Designing a nanobody against a phage profilin

The target, a profilin from an unclassified Caudoviricetes virus, presents a largely helical site where aromatic and aliphatic side chains lie among charges of both signs. A binder must cover the greasy patches without leaving the neighboring charges buried and unpaired.

Target sequence: MGEDSQEVQSAVEGSKVKGLNTEVTDNLELFSKHFTMKERNGIIMITHNETGKVVKRAKSTTAIHEWVTRAIVVLKEHYV

Starting nanobody: QVQLQESGGGLVQAGGSLRLSCAASGTISRFNDMGWYRQAPGKEREFVATISTGGTTNYADSVKGRFTISRDNAKNTVYLQMNSLKPEDTAVYYCAVLDYDPSSPNGFHEYWGQGTQVTVSS

Co-folded model of the target and the binder:
Amino acid sequence: MGEDSQEVQSAVEGSKVKGLNTEVTDNLELFSKHFTMKERNGIIMITHNETGKVVKRAKSTTAIHEWVTRAIVVLKEHYV
Amino acid sequence: QVQLQESGGGLVQAGGSLRLSCAASGTISRFNDMGWYRQAPGKEREFVATISTGGTTNYADSVKGRFTISRDNAKNTVYLQMNSLKPEDTAVYYCAVLDYDPSSPNGFHEYWGQGTQVTVSS
Repeated sequence: MGEDSQEVQSAVEGSKVKGLNTEVTDNLELFSKHFTMKERNGIIMITHNETGKVVKRAKSTTAIHEWVTRAIVVLKEHYV
Repeated sequence: QVQLQESGGGLVQAGGSLRLSCAASGTISRFNDMGWYRQAPGKEREFVATISTGGTTNYADSVKGRFTISRDNAKNTVYLQMNSLKPEDTAVYYCAVLDYDPSSPNGFHEYWGQGTQVTVSS
């Protein structure tokens, strides 16, 4: 997700920005309903909850973050 | 299976423009993310821009204001208009699709193109 038009930049230190924290929390709840993230032997794996199948593997936290960000956008469009 | 075909790469002088295209063929759902990533020699692949079926866009800070991503949902084709090109934009550009099909056992499927070279000379 790109910049939010209404949020303060300073990051969510101790969850100070309520509106941003609420949206971030809702996005993570949507993602976690369908997918689980675990690390094993330095490899981060994302598993589809319903089927148990691994849908993404990476050692890079950057790669995982990028994938999850993309996945959440797509999930929101499907479940709206 | 989804197949991705990229086009539009090439050699261009600094300050110039190129337009990349990537057509996705095969079975793809109506809920997907298409985008572009790039990799210069000796560097890690980096995110450039993405656009979802619903039109939500994201850009790397290094390309904001110069690159514009768009898509034609009827053709399952994504485009990257690259303006004001700089030598640092030189890389192989990869098309990627992240497709969500809740009826599929995996839910998500990720597809990558073969890459197209973009070279920006000074």

All structures and effects on binding here are computational judgments from modelled interfaces, not measurements. Numbering runs sequentially along each chain rather than following an antibody scheme. Each mutant is built on the incumbent, the best design so far, and compared with it.

What does F31L/S52F do to the starting nanobody? Its CDR1 residue F31 lies against target E77 and H78, and S52 in CDR2 hydrogen-bonds to E77.

Result: The mutant is predicted to bind much more weakly and has no reliable pose. Phenylalanine cannot replace the serine's hydrogen bond and may crowd the glutamate, though either substitution could contribute.

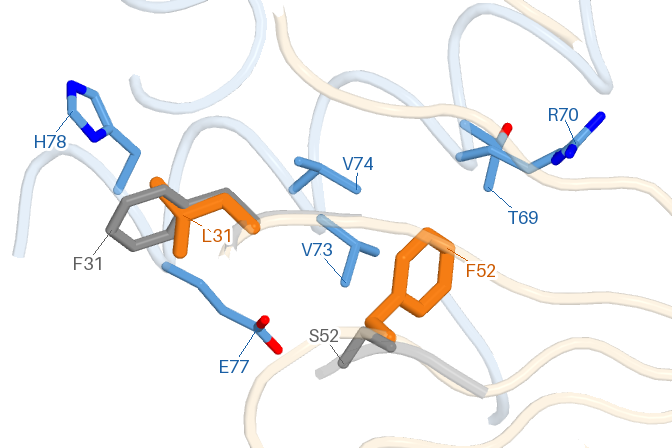
F31L/S52F laid onto the incumbent's pose near target V73, V74, E77 and H78, with old side chains gray, new ones orange and target residues blue. Each close-up shows one of several predicted models, with close polar atoms joined by dashes; the description keeps to bonds found in a majority of the models.

How does S52K/P105T fare? Besides the serine facing target E77, it replaces a CDR3 proline that rests on target K53 and makes backbone hydrogen bonds to H48 and T51.

Result: The pair is predicted to destabilize the complex greatly, leaving no trustworthy structure. Lysine complements E77 in charge but may be too long, and threonine could reshape the loop.

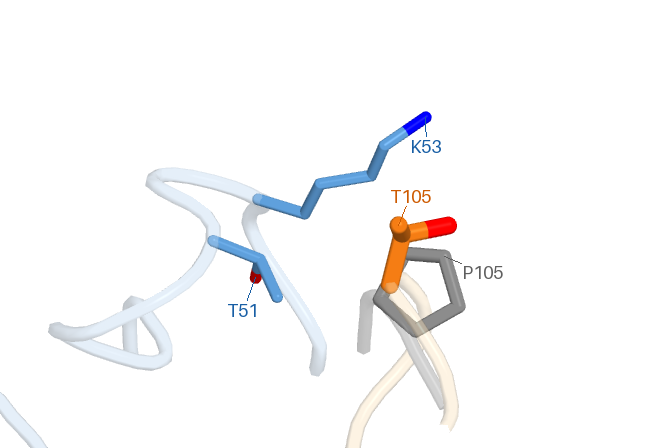
P105T beside target T51 and K53.

What about F31Y/G54D? Binder F31 contacts target E77 and H78, while G54 in CDR2 hydrogen-bonds to E77 through its backbone.

Result: Much weaker binding is predicted, without a dependable pose. An aspartate so near E77 could be repelled, although the tyrosine's effect cannot be separated out.

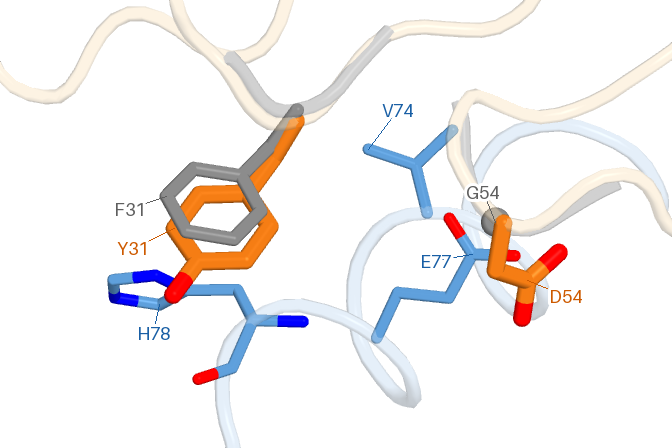
F31Y/G54D laid onto the incumbent's pose near target V74, E77 and H78.

What happens with P102N/F108L in CDR3? P102 leans on target H78, and F108 sits among target F35, W67, A71, V74 and L75.

Result: The mutant is predicted to bind far more weakly, and its placement is uncertain. Leucine may underfill the hydrophobic pocket, and losing the proline may loosen the loop.

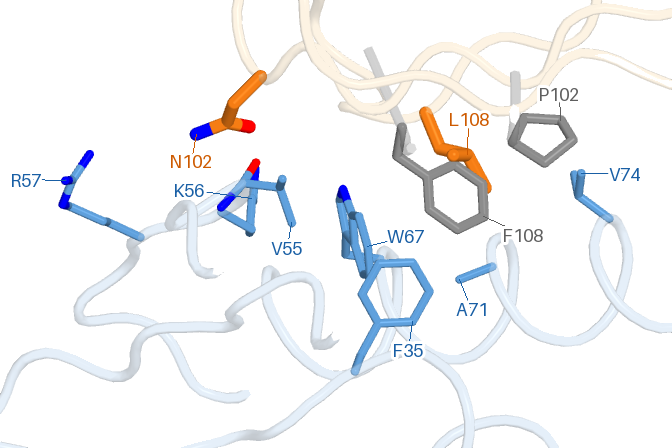
P102N/F108L with target F35, W67, A71 and V74.

How does the interface respond to D33K/S52D? D33 in CDR1 packs against target R70 and forms a salt bridge with it, while S52 bonds to target E77.

Result: Severe destabilization is predicted, and no clear pose emerges. Each new side chain would face a like charge, lysine at R70 and aspartate at E77, making repulsion a likely cause.

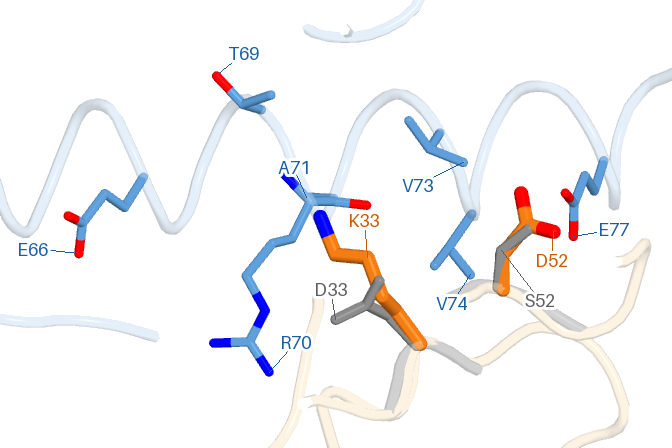
D33K/S52D laid onto the incumbent's pose near target E66, R70, V73 and E77.

What follows from P105F/F108L? The proline meets target H48, T51 and K53, and the phenylalanine occupies the pocket around target F35 and W67.

Result: This mutant is predicted to bind much more weakly, with no convincing pose. The recurrence of F108L casts suspicion on it, but a bulky ring at 105 could also disrupt the loop.

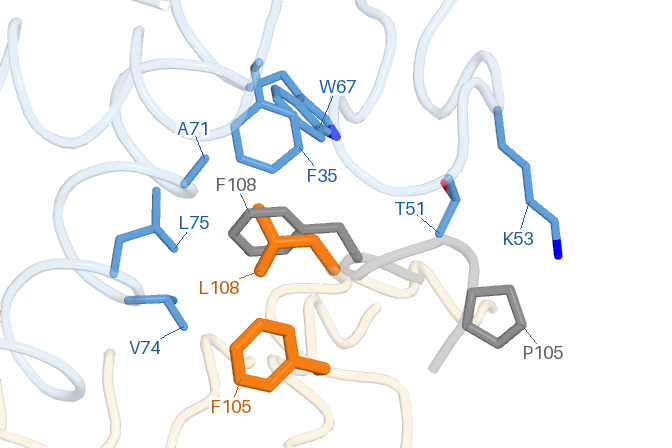
P105F/F108L with target F35, T51, K53, W67 and L75.

What is the effect of F31R/G54A? Both original residues meet target E77, F31 by packing and G54 through its backbone, and F31 also touches target H78.

Result: Weaker binding is predicted. R31 still contacts both residues and hydrogen-bonds to the E77 backbone. A54 keeps its backbone bond and packs on E77, to which binder T56 now also bonds. However, binder Y100 loses its packing on target Y79, and binder N106 leaves target V55. Those CDR3 losses may outweigh the local gains.

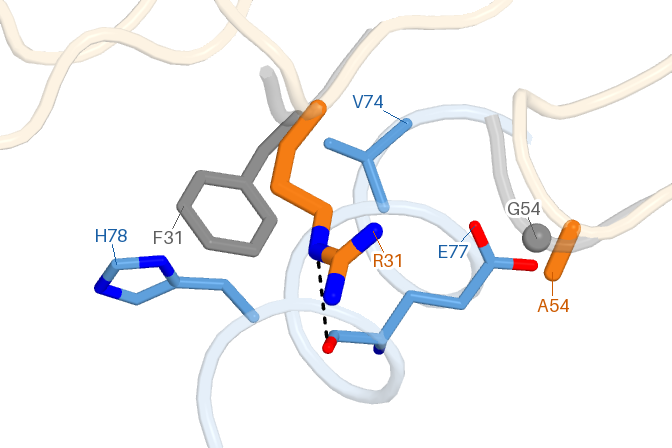
F31R/G54A near target V74, E77 and H78.

How does G54S/N58R in CDR2 compare? G54 offers target E77 only its backbone, and N58 has no persistent target contact.

Result: The mutant is predicted to bind more tightly and becomes the incumbent. S54 adds packing and another hydrogen bond to E77. R58 forms a salt bridge with target E66 and rests on T69, though it approaches the like charge of R70. Binder Y37 also engages E66, and binder D33 gains a backbone hydrogen bond with R70. These gains plausibly outweigh losing binder Y100's packing on Y79 and binder E110's salt bridge to R70.

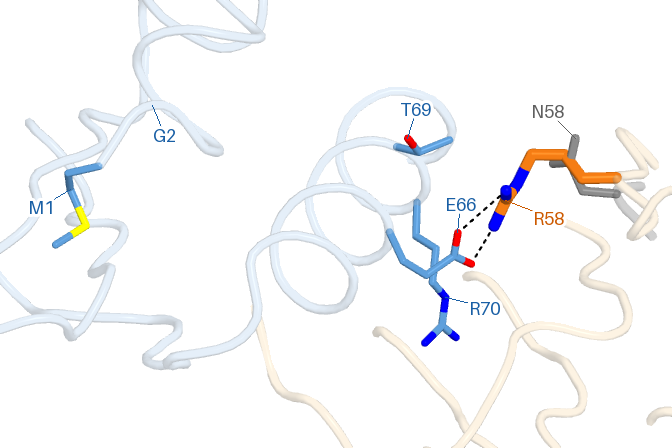
N58R near target E66, T69 and R70.

What comes of S52T/R58K? S52 hydrogen-bonds to target E77, while R58 pairs with target E66 and lies on T69.

Result: The complex is predicted to be strongly destabilized. T52 keeps the hydrogen bond and packs on E77, but K58 only grazes T69 and makes no salt bridge. Binder Y37 loses its bond to E66, and binder D33 shifts its packing from R70 to V74. Arginine's reach may matter beyond its charge, although threonine's extra methyl could also disturb the fit.

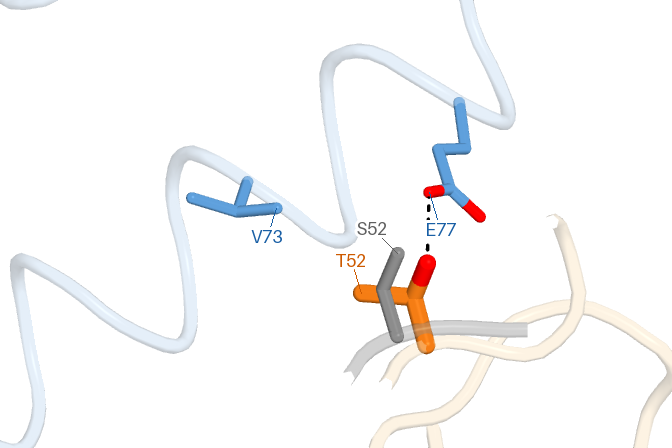
S52T beside target V73 and E77.

What does I28L/P105G change? I28 in CDR1 makes no lasting target contact, whereas P105 bonds to target H48 and T51 and packs on K53.

Result: Tighter binding is predicted, so both substitutions are carried forward. L28 stays off the target, and G105 only brushes the proline's former partners. Yet binder Y100 now packs on target F35 and Y79, binder T56 bonds to E77, and R58 is no longer close to R70, although D33 loses its backbone bond there. Glycine may let CDR3 settle better, but its effect is not isolated.

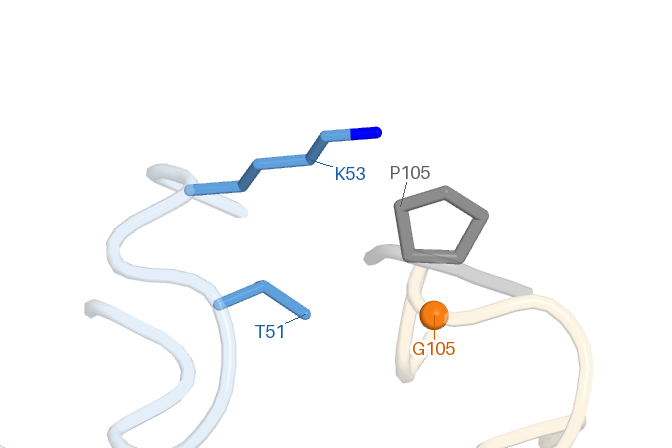
P105G beside target T51 and K53.

How does F31L/G107E perform? F31 covers target E77 and H78, and G107 in CDR3 scarcely reaches target H48.

Result: It is predicted to bind more weakly. L31 keeps the same partners, and E107 gains a salt bridge with target K53. Binder Y100, however, loses its packing on F35 and Y79 and its hydrogen bond to Y79. The new ion pair may come at the cost of a well-seated loop.

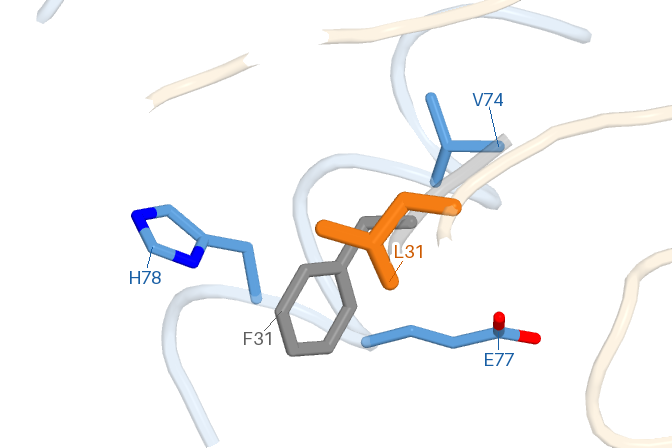
F31L near target V74, E77 and H78.

What would R58H/P102F do? R58 engages target E66 and T69, and P102 contacts target H78.

Result: The pair is predicted to destabilize the complex markedly, with no credible pose. Histidine is shorter than arginine and mostly neutral, so it probably cannot sustain the salt bridge. Removing the proline may also alter CDR3.

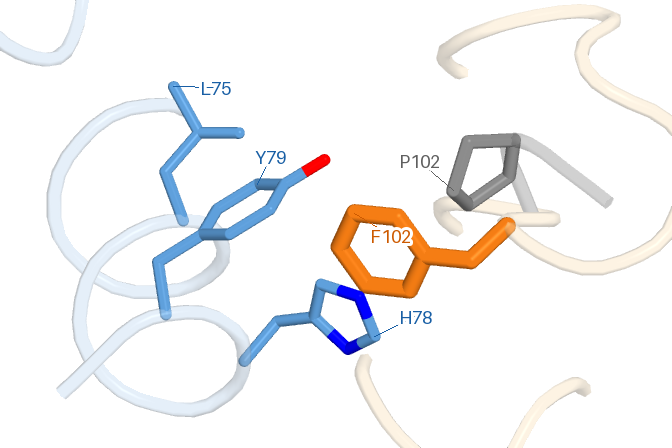
P102F near target L75, H78 and Y79.

What of T53Y/E110D? T53 in CDR2 just skims target E77, while E110 in CDR3 pairs with target K56 and, in this incumbent's model, R70 again.

Result: The prediction is weaker binding. D110 retains both salt bridges and adds a hydrogen bond to target W67, and Y53 remains marginal. Binder T56 loses its contacts with V73 and E77, perhaps because the nearby tyrosine shifts CDR2.

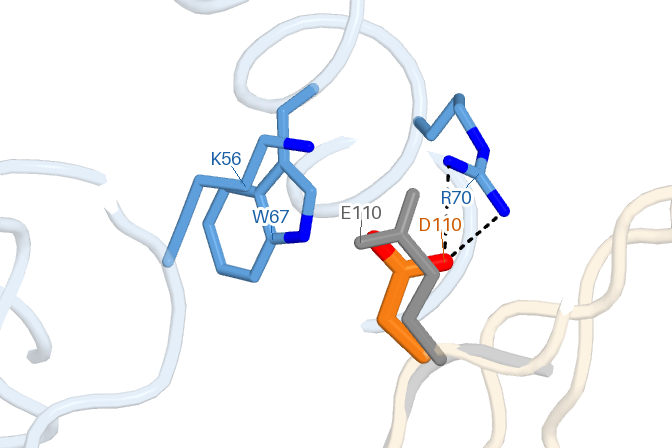
E110D with target K56, W67 and R70.

Where does S54G/H109L lead? S54 packs on target E77 and hydrogen-bonds to it, while H109 in CDR3 has no steady partner on the target.

Result: The mutant is predicted to stabilize the complex and takes over as incumbent. G54 keeps only the backbone bond, and L109 makes no sustained contact. Backbone hydrogen bonds form between binder D33 and target R70 and between binder G105 and target K53, while binder E110 loses R70. These contacts do not clearly explain the gain, but serine at 54 appears dispensable, pointing to R58 as the more useful half of G54S/N58R.

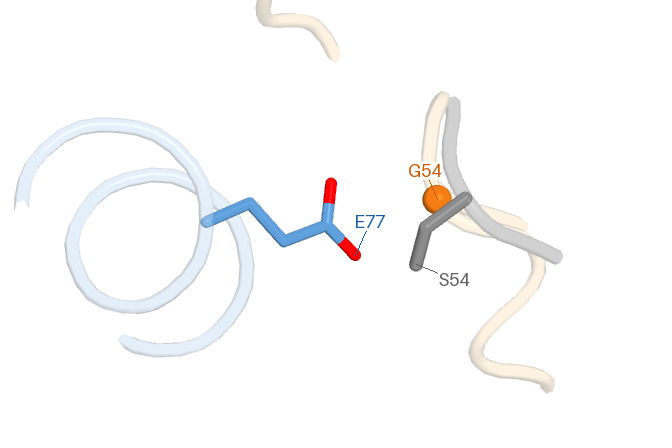
S54G beside target E77.

How does N32I/L98Y turn out? N32 in CDR1 lightly touches target V74, and L98 in CDR3 nestles against target W67, R70 and A71.

Result: Far weaker binding is predicted. I32 has no steady contact, and Y98 keeps W67 and R70 but loses A71. Binder D33 and Y37 stop packing on R70, and F31 comes off E77. The larger ring may wedge the surfaces apart.

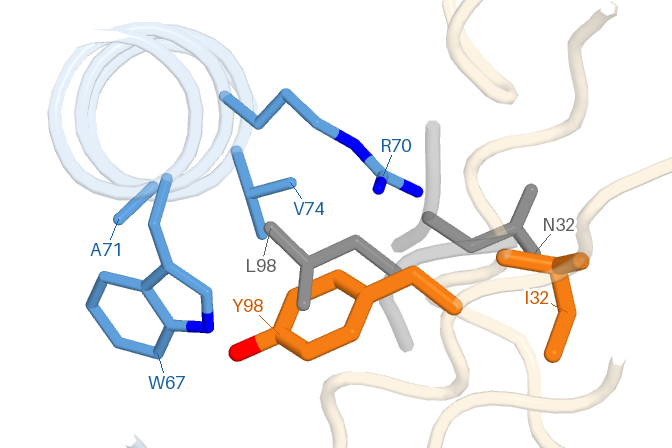
N32I/L98Y near target W67, R70, A71 and V74.

What is the outcome of F31L/T50N? F31 rests on target E77 and H78, and T50 in CDR2 sits at the fringe of target E66 and R70.

Result: The substitutions are predicted to destabilize the complex. L31 preserves its contacts, and N50 only grazes R70. Binder E110 regains R70, but Y37 loses E66 and D33 loses its backbone bond to R70. Asparagine may unsettle this polar network, though leucine could also be an inferior cover at 31.

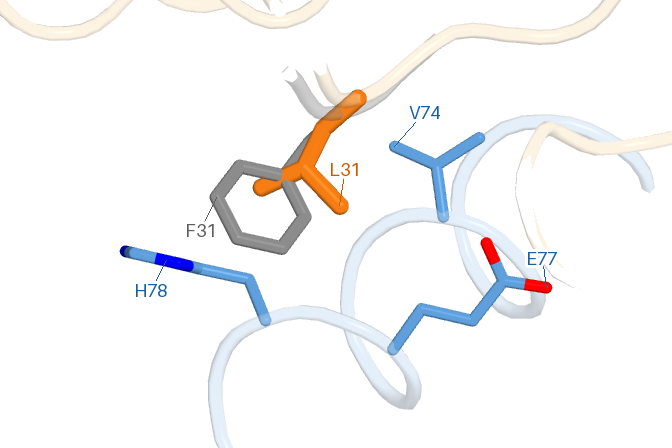
F31L with target V74, E77 and H78.

What happens with D33F/F108Y? D33 holds target R70 through a salt bridge, packing and a backbone hydrogen bond, and F108 fills the hydrophobic pocket.

Result: The mutant is predicted to bind much more weakly, and its pose is unresolved. Phenylalanine removes a countercharge for R70, while tyrosine would bring a hydroxyl into greasy surroundings. Either could be costly.

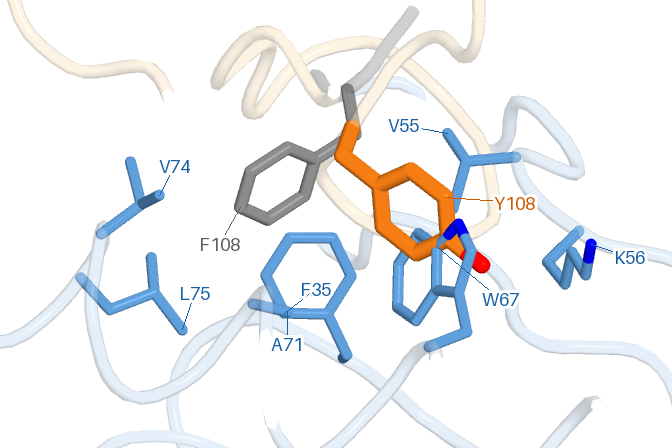
D33F/F108Y laid onto the incumbent's pose near target F35, W67, A71, V74 and L75.

The best design overall carries I28L/N58R/P105G/H109L. It is predicted to bind much more tightly than the starting nanobody, with a confidently modelled interface.

Final nanobody: QVQLQESGGGLVQAGGSLRLSCAASGTLSRFNDMGWYRQAPGKEREFVATISTGGTTRYADSVKGRFTISRDNAKNTVYLQMNSLKPEDTAVYYCAVLDYDPSSGNGFLEYWGQGTQVTVSS

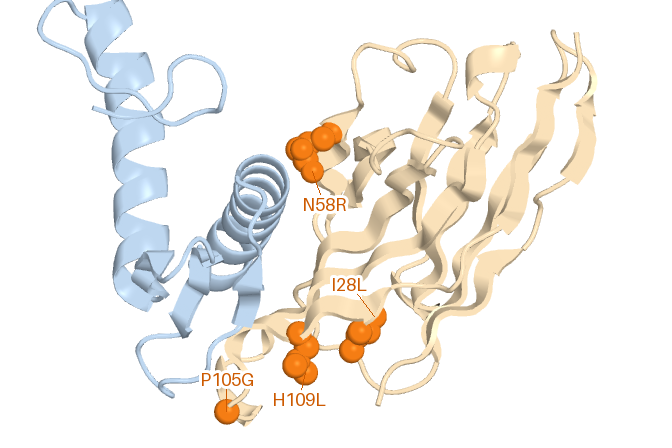
The whole final complex, with the target pale blue, the binder pale orange and side chains that differ from the start as orange spheres.

The predictions favor a snug hydrophobic core from CDR3: phenylalanine at 108 among target F35, W67, A71, V74 and L75, leucine at 98 against W67, R70 and A71, and tyrosine at 100 packing on and bonding to Y79. Proline at 102 and phenylalanine at 31 cover target H78, while glycine at 105 may help the loop fit.

Around that core, they favor matched polar partners. Binder D33 pairs with target R70, R58 with E66, and E110 with K56, while framework Y37 bonds to E66 and R70 and F47 packs on E66. Target E77 suits small, neutral neighbors, serine at 52 and glycine at 54, with binder T56 resting on V73.

Because the substitutions came in pairs, individual assignments remain inferences. Still, the predictions argue against like charges facing R70 or E77, added bulk at 52, 98 or 105, replacing F108 or R58 even with similar residues, and new contacts gained by unseating Y100.